The binder, an antibody Fv, covers a stretch of β-sheet and its flanking loops on the small ubiquitin-related modifier from Trichinella. This surface mixes exposed nonpolar side chains with polar and charged ones, many of them acidic. All structures and outcomes here are computational predictions, and none comes from an assay.

Target: MDSYFGSVYSVSNVNAMANDAESEANNAQSDFIQLRVVSQDGKEVTFRVKMDMPLIKLMKAYSERTGIGLGSGFVFDGSRLDDTKTPKELNMEDNDMIDVYQQQHGG

Starting Fv: VH: EVQLVESGGGLVQPGGSLRLSCAASGFTFSSHDMNWVRQAPGKGLEWVSWISKEGDIMYYADSVKGRFTISRDNAKNSLSLQMNSLRDEDTAVYYCARNPPDKRSRAMDVWGQGTTVTVSS VL: DIQMTQSPSSVSASVGDRVTITCRASQGISKFLAWYQQKPGKAPKFLIYAASTLQSGVPSRFSGSGSGTDFTLTISSLQPEDFATYYCLQDLPGNLTFGGGTKVEIK

Here is the predicted structure of the unmutated complex.
Amino acid sequence: MDSYFGSVYSVSNVNAMANDAESEANNAQSDFIQLRVVSQDGKEVTFRVKMDMPLIKLMKAYSERTGIGLGSGFVFDGSRLDDTKTPKELNMEDNDMIDVYQQQHGG
Amino acid sequence: EVQLVESGGGLVQPGGSLRLSCAASGFTFSSHDMNWVRQAPGKGLEWVSWISKEGDIMYYADSVKGRFTISRDNAKNSLSLQMNSLRDEDTAVYYCARNPPDKRSRAMDVWGQGTTVTVSS
Amino acid sequence: DIQMTQSPSSVSASVGDRVTITCRASQGISKFLAWYQQKPGKAPKFLIYAASTLQSGVPSRFSGSGSGTDFTLTISSLQPEDFATYYCLQDLPGNLTFGGGTKVEIK
């Protein structure tokens, strides 16, 4: 069961987005997709994720890499991301974008 | 066809309050994030606030944070901006603006005609 | 907040001229930049997103380029209907920031 934990791929910096070399395995469109995660400070990370992976794992990976807290608003298609759901359950497609809205004081 | 119509602008004294409304028609309002953008007389555009399509995430420009509250009622196809503790620098035309359903951009594709708020002592 | 600096603040040009407008971000914003056109008394018109992608219905004489901090809008052959004020917008999640505008006026 560790295999789906290891199915998330990330780009190490903004200049190297989607540059991982798993090209042949990455053409299995029904099993994996690329998701782009973007925050207001321009920190964009691209992940390859399995369609059946709970999205909390992507959120944790993004938070660890960027330092942006899990309490931030992760938004897909205008809705707050349900972190217990999978890309398949949310009808996500290759190169879909997840926006990260950091908490604001006041307002 | 696709329309956004703002209302609720007017003359108010500093420290006063106003509530702006935006009525949407000709599209599925609940499928779009929404914005308020303002433009002071003779000045450029200033983004004011954004609300997610479900209304559960809101963001504000620093200049209005703590004074303005964006809200939406998807059953009534309406967007609102409650403006409290108004200042002279809040004088502007206020536009209601929609984000497209295109997930690749947070820019605004449809704008209302604007409603004028004048804050004057 | 990310500051967006537009230059020039105004330009006088003739029909048929090539016009170039620049926008500089105070920090990296990748390609999250849009361009708007505004005529007096009217709401802004959406021109370009993702730095270089033309919105549907926008004439091909408009083009955008750039990534990171430096962006340009070019009008390859100015037409009478192009006399307007142009704004850039950085559109990372969170606080959106317009540039100060560039007025393109008839010589």

Binder residues are marked HC (heavy chain) or LC (light chain), and unmarked residues belong to the target. Numbering runs sequentially along each chain.

## Mutant 1: HC 104

HC p.Arg104Ile replaces a CDR-H3 arginine that only grazes Met97. Predicted affinity decreases, and the start remains the running best. No reliable pose emerges, but losing a positive charge near an acidic surface could be the cause.

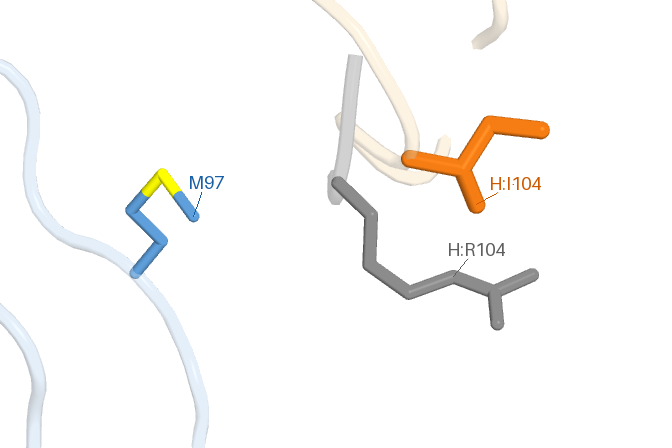
HC p.Arg104Ile beside Met97, with the old side chain gray, the new one orange and the target blue. Here and below, any dashes link polar atoms that lie close in one sampled model; the text follows the consensus of the predictions, so the two can differ.

## Mutant 2: HC 54, 58 and 101

HC p.Glu54Gln changes a CDR-H2 residue that packs against and hydrogen-bonds to Ser79. With it come HC p.Met58Thr, at a light contact with Gln104, and HC p.Pro101Lys, where there is no lasting contact. This mutant is expected to be a stronger binder and becomes the running best.

HC Gln54 brushes Gly78 and Ser79, HC Thr58 brushes Gln104 and Gly107, and HC Lys101 finds no steady partner. These contacts don't explain the gain, though a more positive net charge may contribute.

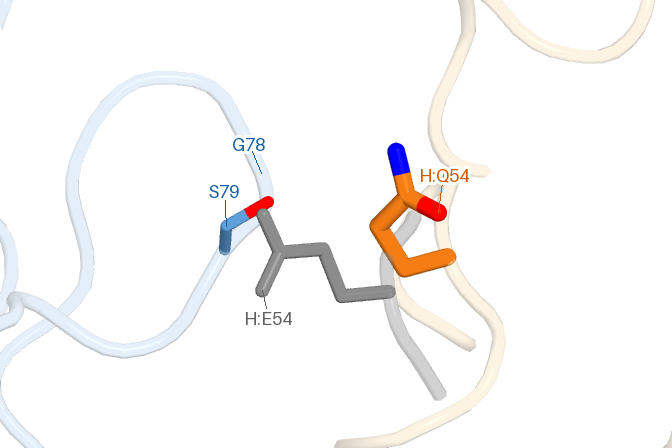
HC p.Glu54Gln with Gly78 and Ser79.

## Mutant 3: HC 53, 58 and 59

HC p.Lys53His, HC p.Thr58Lys and HC p.Tyr59Asn all fall in CDR-H2. The old lysine salt-bridges Asp77, the threonine skims Gln104, and the tyrosine lies against Gln40, Tyr101 and Gln104, hydrogen-bonding to Gln40. Together the substitutions are expected to hurt badly. The Fv cannot be placed with confidence, plausibly because a charge pair and a broad aromatic contact go at once.

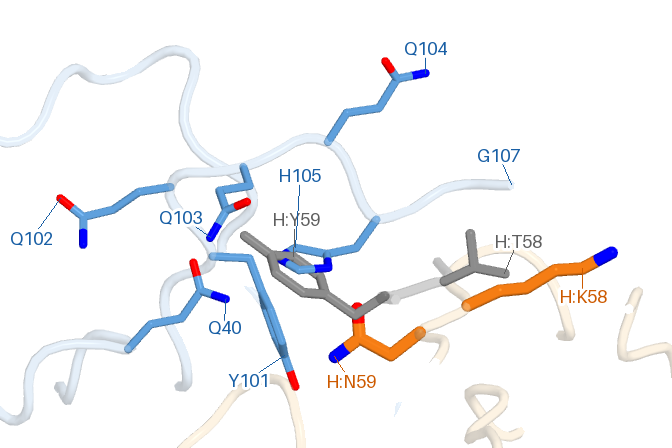
HC p.Tyr59Asn and HC p.Thr58Lys near Gln40, Tyr101 and Gln104.

## Mutant 4: HC 103, LC 30 and 94

HC p.Lys103Arg alters the salt-bridge partner of Asp96. LC p.Ser30Arg and LC p.Gly94Tyr enlarge small residues, the first just reaching Glu44, the second Gln40 and Tyr101. Predicted affinity decreases sharply. Crowding is possible with three larger side chains, but there is no dependable pose in which to locate it.

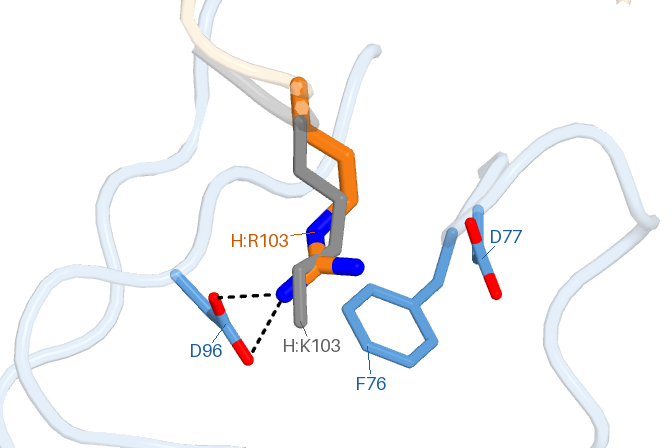
HC p.Lys103Arg with Phe76, Asp77 and Asp96.

## Mutant 5: HC 106, LC 30

HC p.Arg106Lys swaps the arginine that pairs with Asp99, while LC p.Ser30Arg replaces the serine beside Glu44. A much weaker binder is expected, and its pose is uncertain. Lysine may not reproduce arginine's forked grip on a carboxylate, although LC Arg30, shared with the previous mutant, is also suspect.

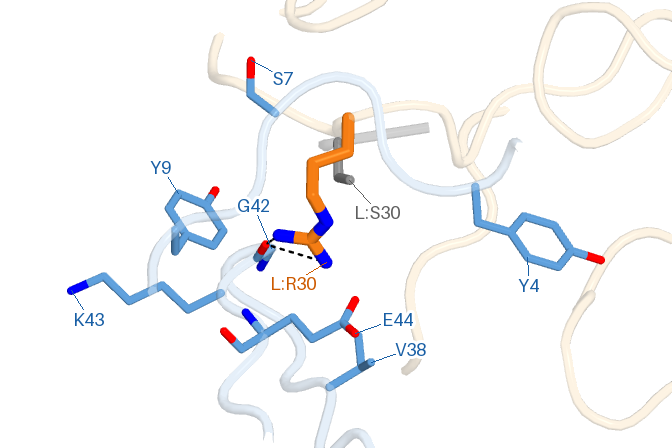
LC p.Ser30Arg near Gly42, Lys43 and Glu44.

## Mutant 6: LC 94

LC p.Gly94Tyr now comes alone, at the CDR-H3-independent LC site in CDR-L3 where glycine hardly reaches Gln40 and Tyr101. It is expected to help, and is carried forward into the running best.

The tyrosine packs against Val75, Asp99 and Tyr101 and hydrogen-bonds to Asp99. Next door, LC Pro93 trades its Tyr101 contact for a backbone hydrogen bond to Gln40. The ring probably fills space that glycine leaves empty over the sheet, while the hydroxyl suits the carboxylate there.

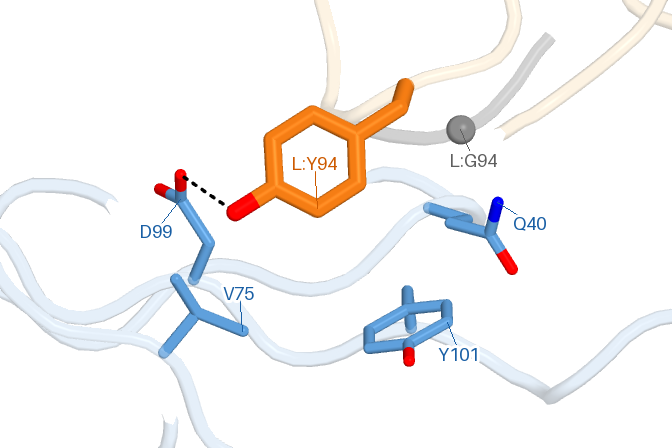
LC p.Gly94Tyr with Gln40, Val75, Asp99 and Tyr101.

## Mutant 7: HC 54 and 58, LC 94

HC p.Gln54Leu and HC p.Thr58Glu change marginal contacts with Ser79 and Gln104, and LC p.Tyr94Arg removes the ring from Val75, Asp99 and Tyr101. The result is a large decrease in predicted affinity.

LC Arg94 salt-bridges Asp99 but lacks the packing, and both HC positions stay peripheral. HC Lys65, LC Ser30 and LC Leu92 also lose contacts. A charge pair seems a poor exchange for the ring, though the HC substitutions may share the blame.

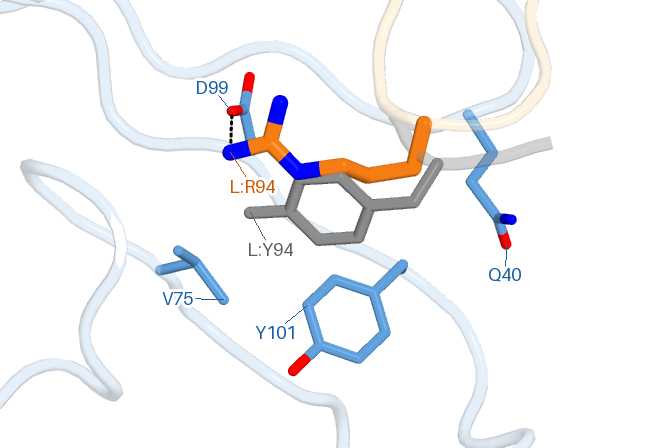
LC p.Tyr94Arg with Val75, Asp99 and Tyr101.

## Mutant 8: HC 104, LC 92 and 94

HC p.Arg104Ala trims a side chain now resting on Met97, LC p.Leu92Phe enlarges one against Gln40 and Gly42, and LC p.Tyr94Pro replaces the ring over the sheet. This is expected to be a far weaker binder. No convincing pose is found; lost packing and a constrained CDR-L3 backbone are both plausible causes.

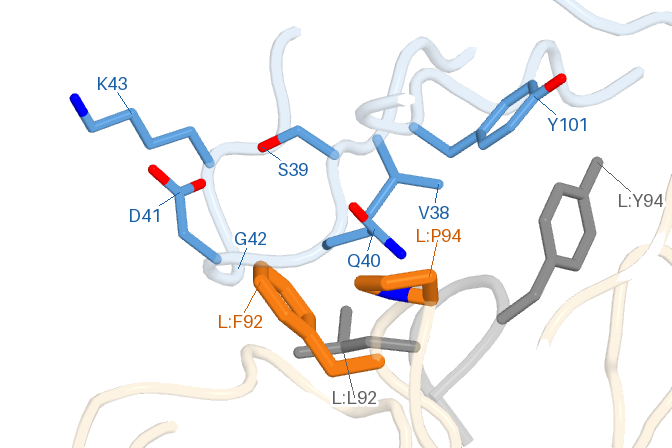
LC p.Tyr94Pro and LC p.Leu92Phe near Gln40, Gly42 and Tyr101.

## Mutant 9: HC 52, LC 92

HC p.Ser52Asn changes a serine grazing Gly78, and LC p.Leu92His changes the leucine on Gln40 and Gly42. Predicted affinity decreases steeply, with no trustworthy pose. Both sites face target glycines, where close approach to the backbone may leave little tolerance for a new shape.

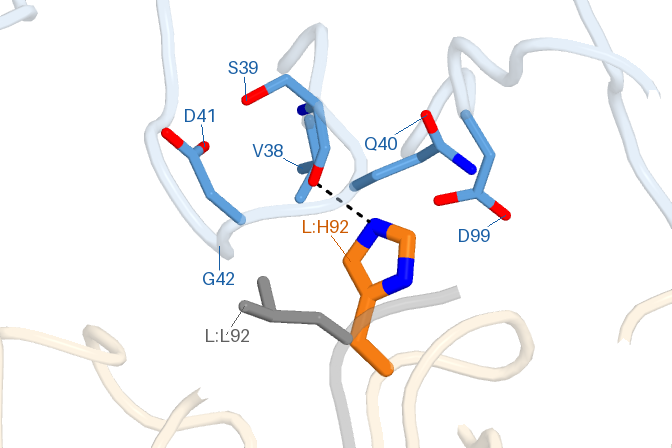
LC p.Leu92His near Gln40, Asp41 and Gly42.

## Mutant 10: HC 104 and 106, LC 93

HC p.Arg104Glu and HC p.Arg106Asn replace the arginines on Met97 and Asp99. LC p.Pro93Val replaces the proline lying on Val38, Ser39 and Asp99. The combination is expected to hurt greatly.

The Fv sits differently, with HC Glu104 and HC Asn106 by Arg80, and LC Val93 on Tyr101, Gln102 and Gln103. Stripping positive charge from CDR-H3 may release it from the acidic patch.

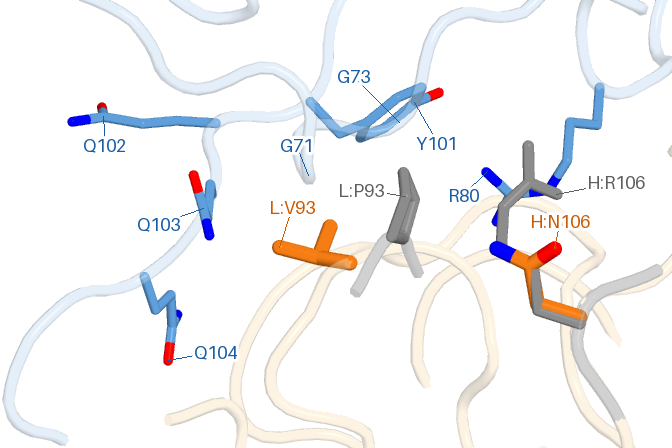
LC p.Pro93Val and HC p.Arg106Asn with Arg80, Tyr101, Gln102 and Gln103.

## Mutant 11: LC 93 and 94

LC p.Pro93His and LC p.Tyr94Trp change the neighbours that together cover Val38, Ser39, Val75, Asp99 and Tyr101. Much weaker binding is predicted. The pose is unresolved, but the larger rings may not fit, and tryptophan lacks tyrosine's hydroxyl.

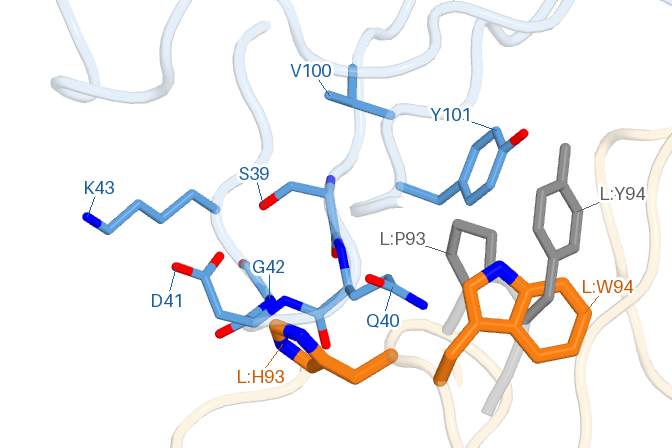
LC p.Pro93His and LC p.Tyr94Trp near Ser39, Gln40 and Tyr101.

## Mutant 12: HC 59, LC 93 and 95

HC p.Tyr59Trp enlarges the ring on Gln40, Tyr101 and Gln104. LC p.Pro93Tyr replaces the proline whose backbone bonds to Gln40, and LC p.Asn95Ser shortens a residue just touching that glutamine. Predicted affinity decreases markedly. Without a credible pose, overpacking around Gln40 is only a guess.

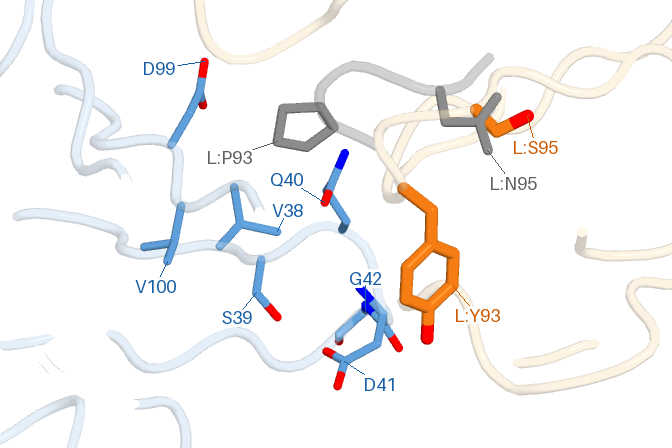
LC p.Pro93Tyr and LC p.Asn95Ser near Val38, Gln40 and Asp99.

## Mutant 13: HC 57 and 104

HC p.Ile57Leu reshapes a side chain touching Val75, Arg80 and Tyr101, and HC p.Arg104Trp replaces the arginine on Met97. The pair is expected to hurt.

HC Leu57 keeps only Tyr101, HC Trp104 lies against the target's Arg36 and Asn95, and LC Pro93 loses its bond to Gln40. Isoleucine's branching may fit better, and lost charge may matter as in mutant 1.

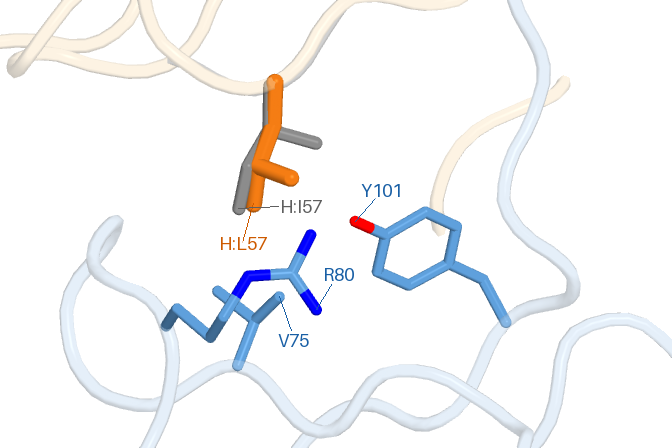
HC p.Ile57Leu with Val75, Arg80 and Tyr101.

## Mutant 14: HC 33 and 101

HC p.Asp33Val replaces a CDR-H1 aspartate skimming Gly78, and HC p.Lys101Pro restores proline where lysine has no steady partner. Predicted affinity increases, making this the running best.

HC Val33 packs against Gly78, and HC Pro101 brushes Asp77. HC Lys53 gains a backbone hydrogen bond with Gly78, and salt bridges join HC Asp56 to Arg80 and HC Lys103 to Glu93, while HC Ile57, LC Ser30 and LC Leu92 shed contacts. Removing a carboxylate near Asp77 may let that loop settle closer, though proline could also help by stiffening CDR-H3.

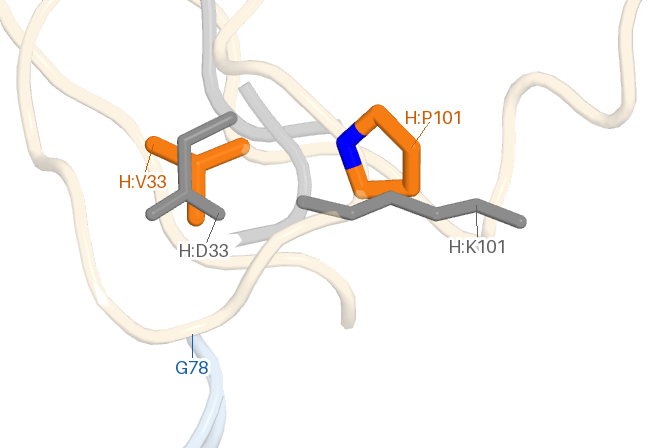
HC p.Asp33Val and HC p.Lys101Pro with Gly78.

## Mutant 15: HC 103

HC p.Lys103Arg alone replaces a lysine that lies along Phe76, Asp77 and Asp96 and pairs with Glu93 and Asp96. Predicted affinity is essentially unchanged, so lysine stays. Arginine keeps both salt bridges, suggesting that either long cation serves. This adds suspicion to LC Arg30 in mutant 4, although the background differs.

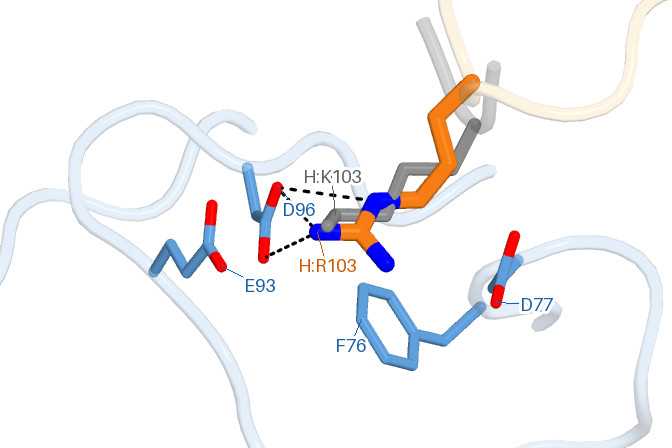
HC p.Lys103Arg with Phe76, Asp77, Glu93 and Asp96.

## Mutant 16: LC 94

LC p.Tyr94Pro by itself removes the tyrosine on Val75, Asp99 and Tyr101. It is expected to hurt severely.

Proline packs against Gln40 and Tyr101 but misses Val75 and Asp99. HC Trp50 gains contact with Tyr101, yet HC Arg106 loses its packing on Asp99 and LC Pro93 its bond to Gln40. The tyrosine thus appears to support its neighbours as well as covering the sheet.

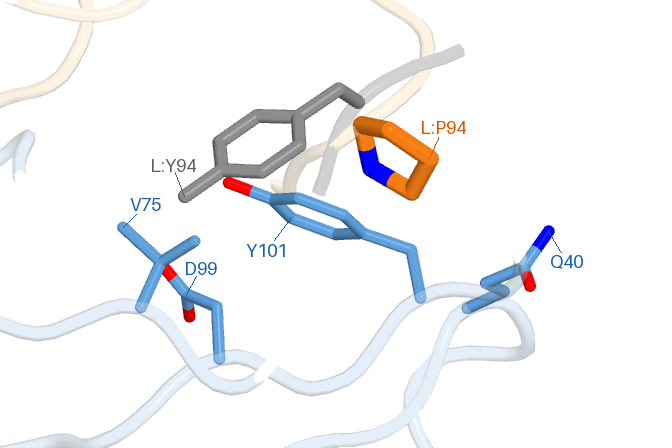
LC p.Tyr94Pro with Gln40, Val75, Asp99 and Tyr101.

## What the target wants

Mutant 14 is the overall best and is expected to be a much stronger binder than the start. It carries HC p.Asp33Val, HC p.Glu54Gln, HC p.Met58Thr and LC p.Gly94Tyr.

Final Fv: VH: EVQLVESGGGLVQPGGSLRLSCAASGFTFSSHVMNWVRQAPGKGLEWVSWISKQGDITYYADSVKGRFTISRDNAKNSLSLQMNSLRDEDTAVYYCARNPPDKRSRAMDVWGQGTTVTVSS VL: DIQMTQSPSSVSASVGDRVTITCRASQGISKFLAWYQQKPGKAPKFLIYAASTLQSGVPSRFSGSGSGTDFTLTISSLQPEDFATYYCLQDLPYNLTFGGGTKVEIK

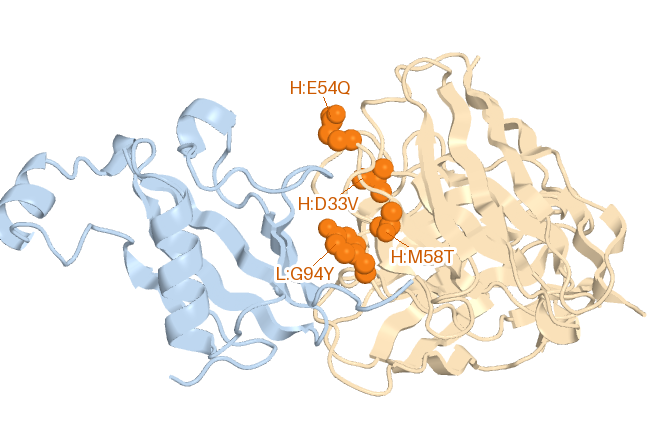
The final complex, target pale blue and binder pale orange, with side chains that differ from the start as orange spheres.

Over the sheet, the predictions most clearly favor LC Tyr94, which covers Val75 and Tyr101 and hydrogen-bonds to Asp99. They also favor keeping compact LC Pro93, aliphatic LC Leu92 and HC Ile57, and aromatic HC Tyr59, though these are only changed in combinations.

Along the acidic patch they favor cations: HC Lys53 at Asp77, lysine or arginine at HC 103 for Glu93 and Asp96, HC Arg104 at Asp96 and Met97, and HC Arg106 at Asp99. Near Gly78 and Ser79 they lean toward neutral residues at HC 33 and 54, neither tested alone, while acidic HC Asp56 has a partner in Arg80.

The predictions argue against draining positive charge from CDR-H3 or replacing LC Tyr94 and, less certainly, against adding bulk at LC 30, 92 or 93.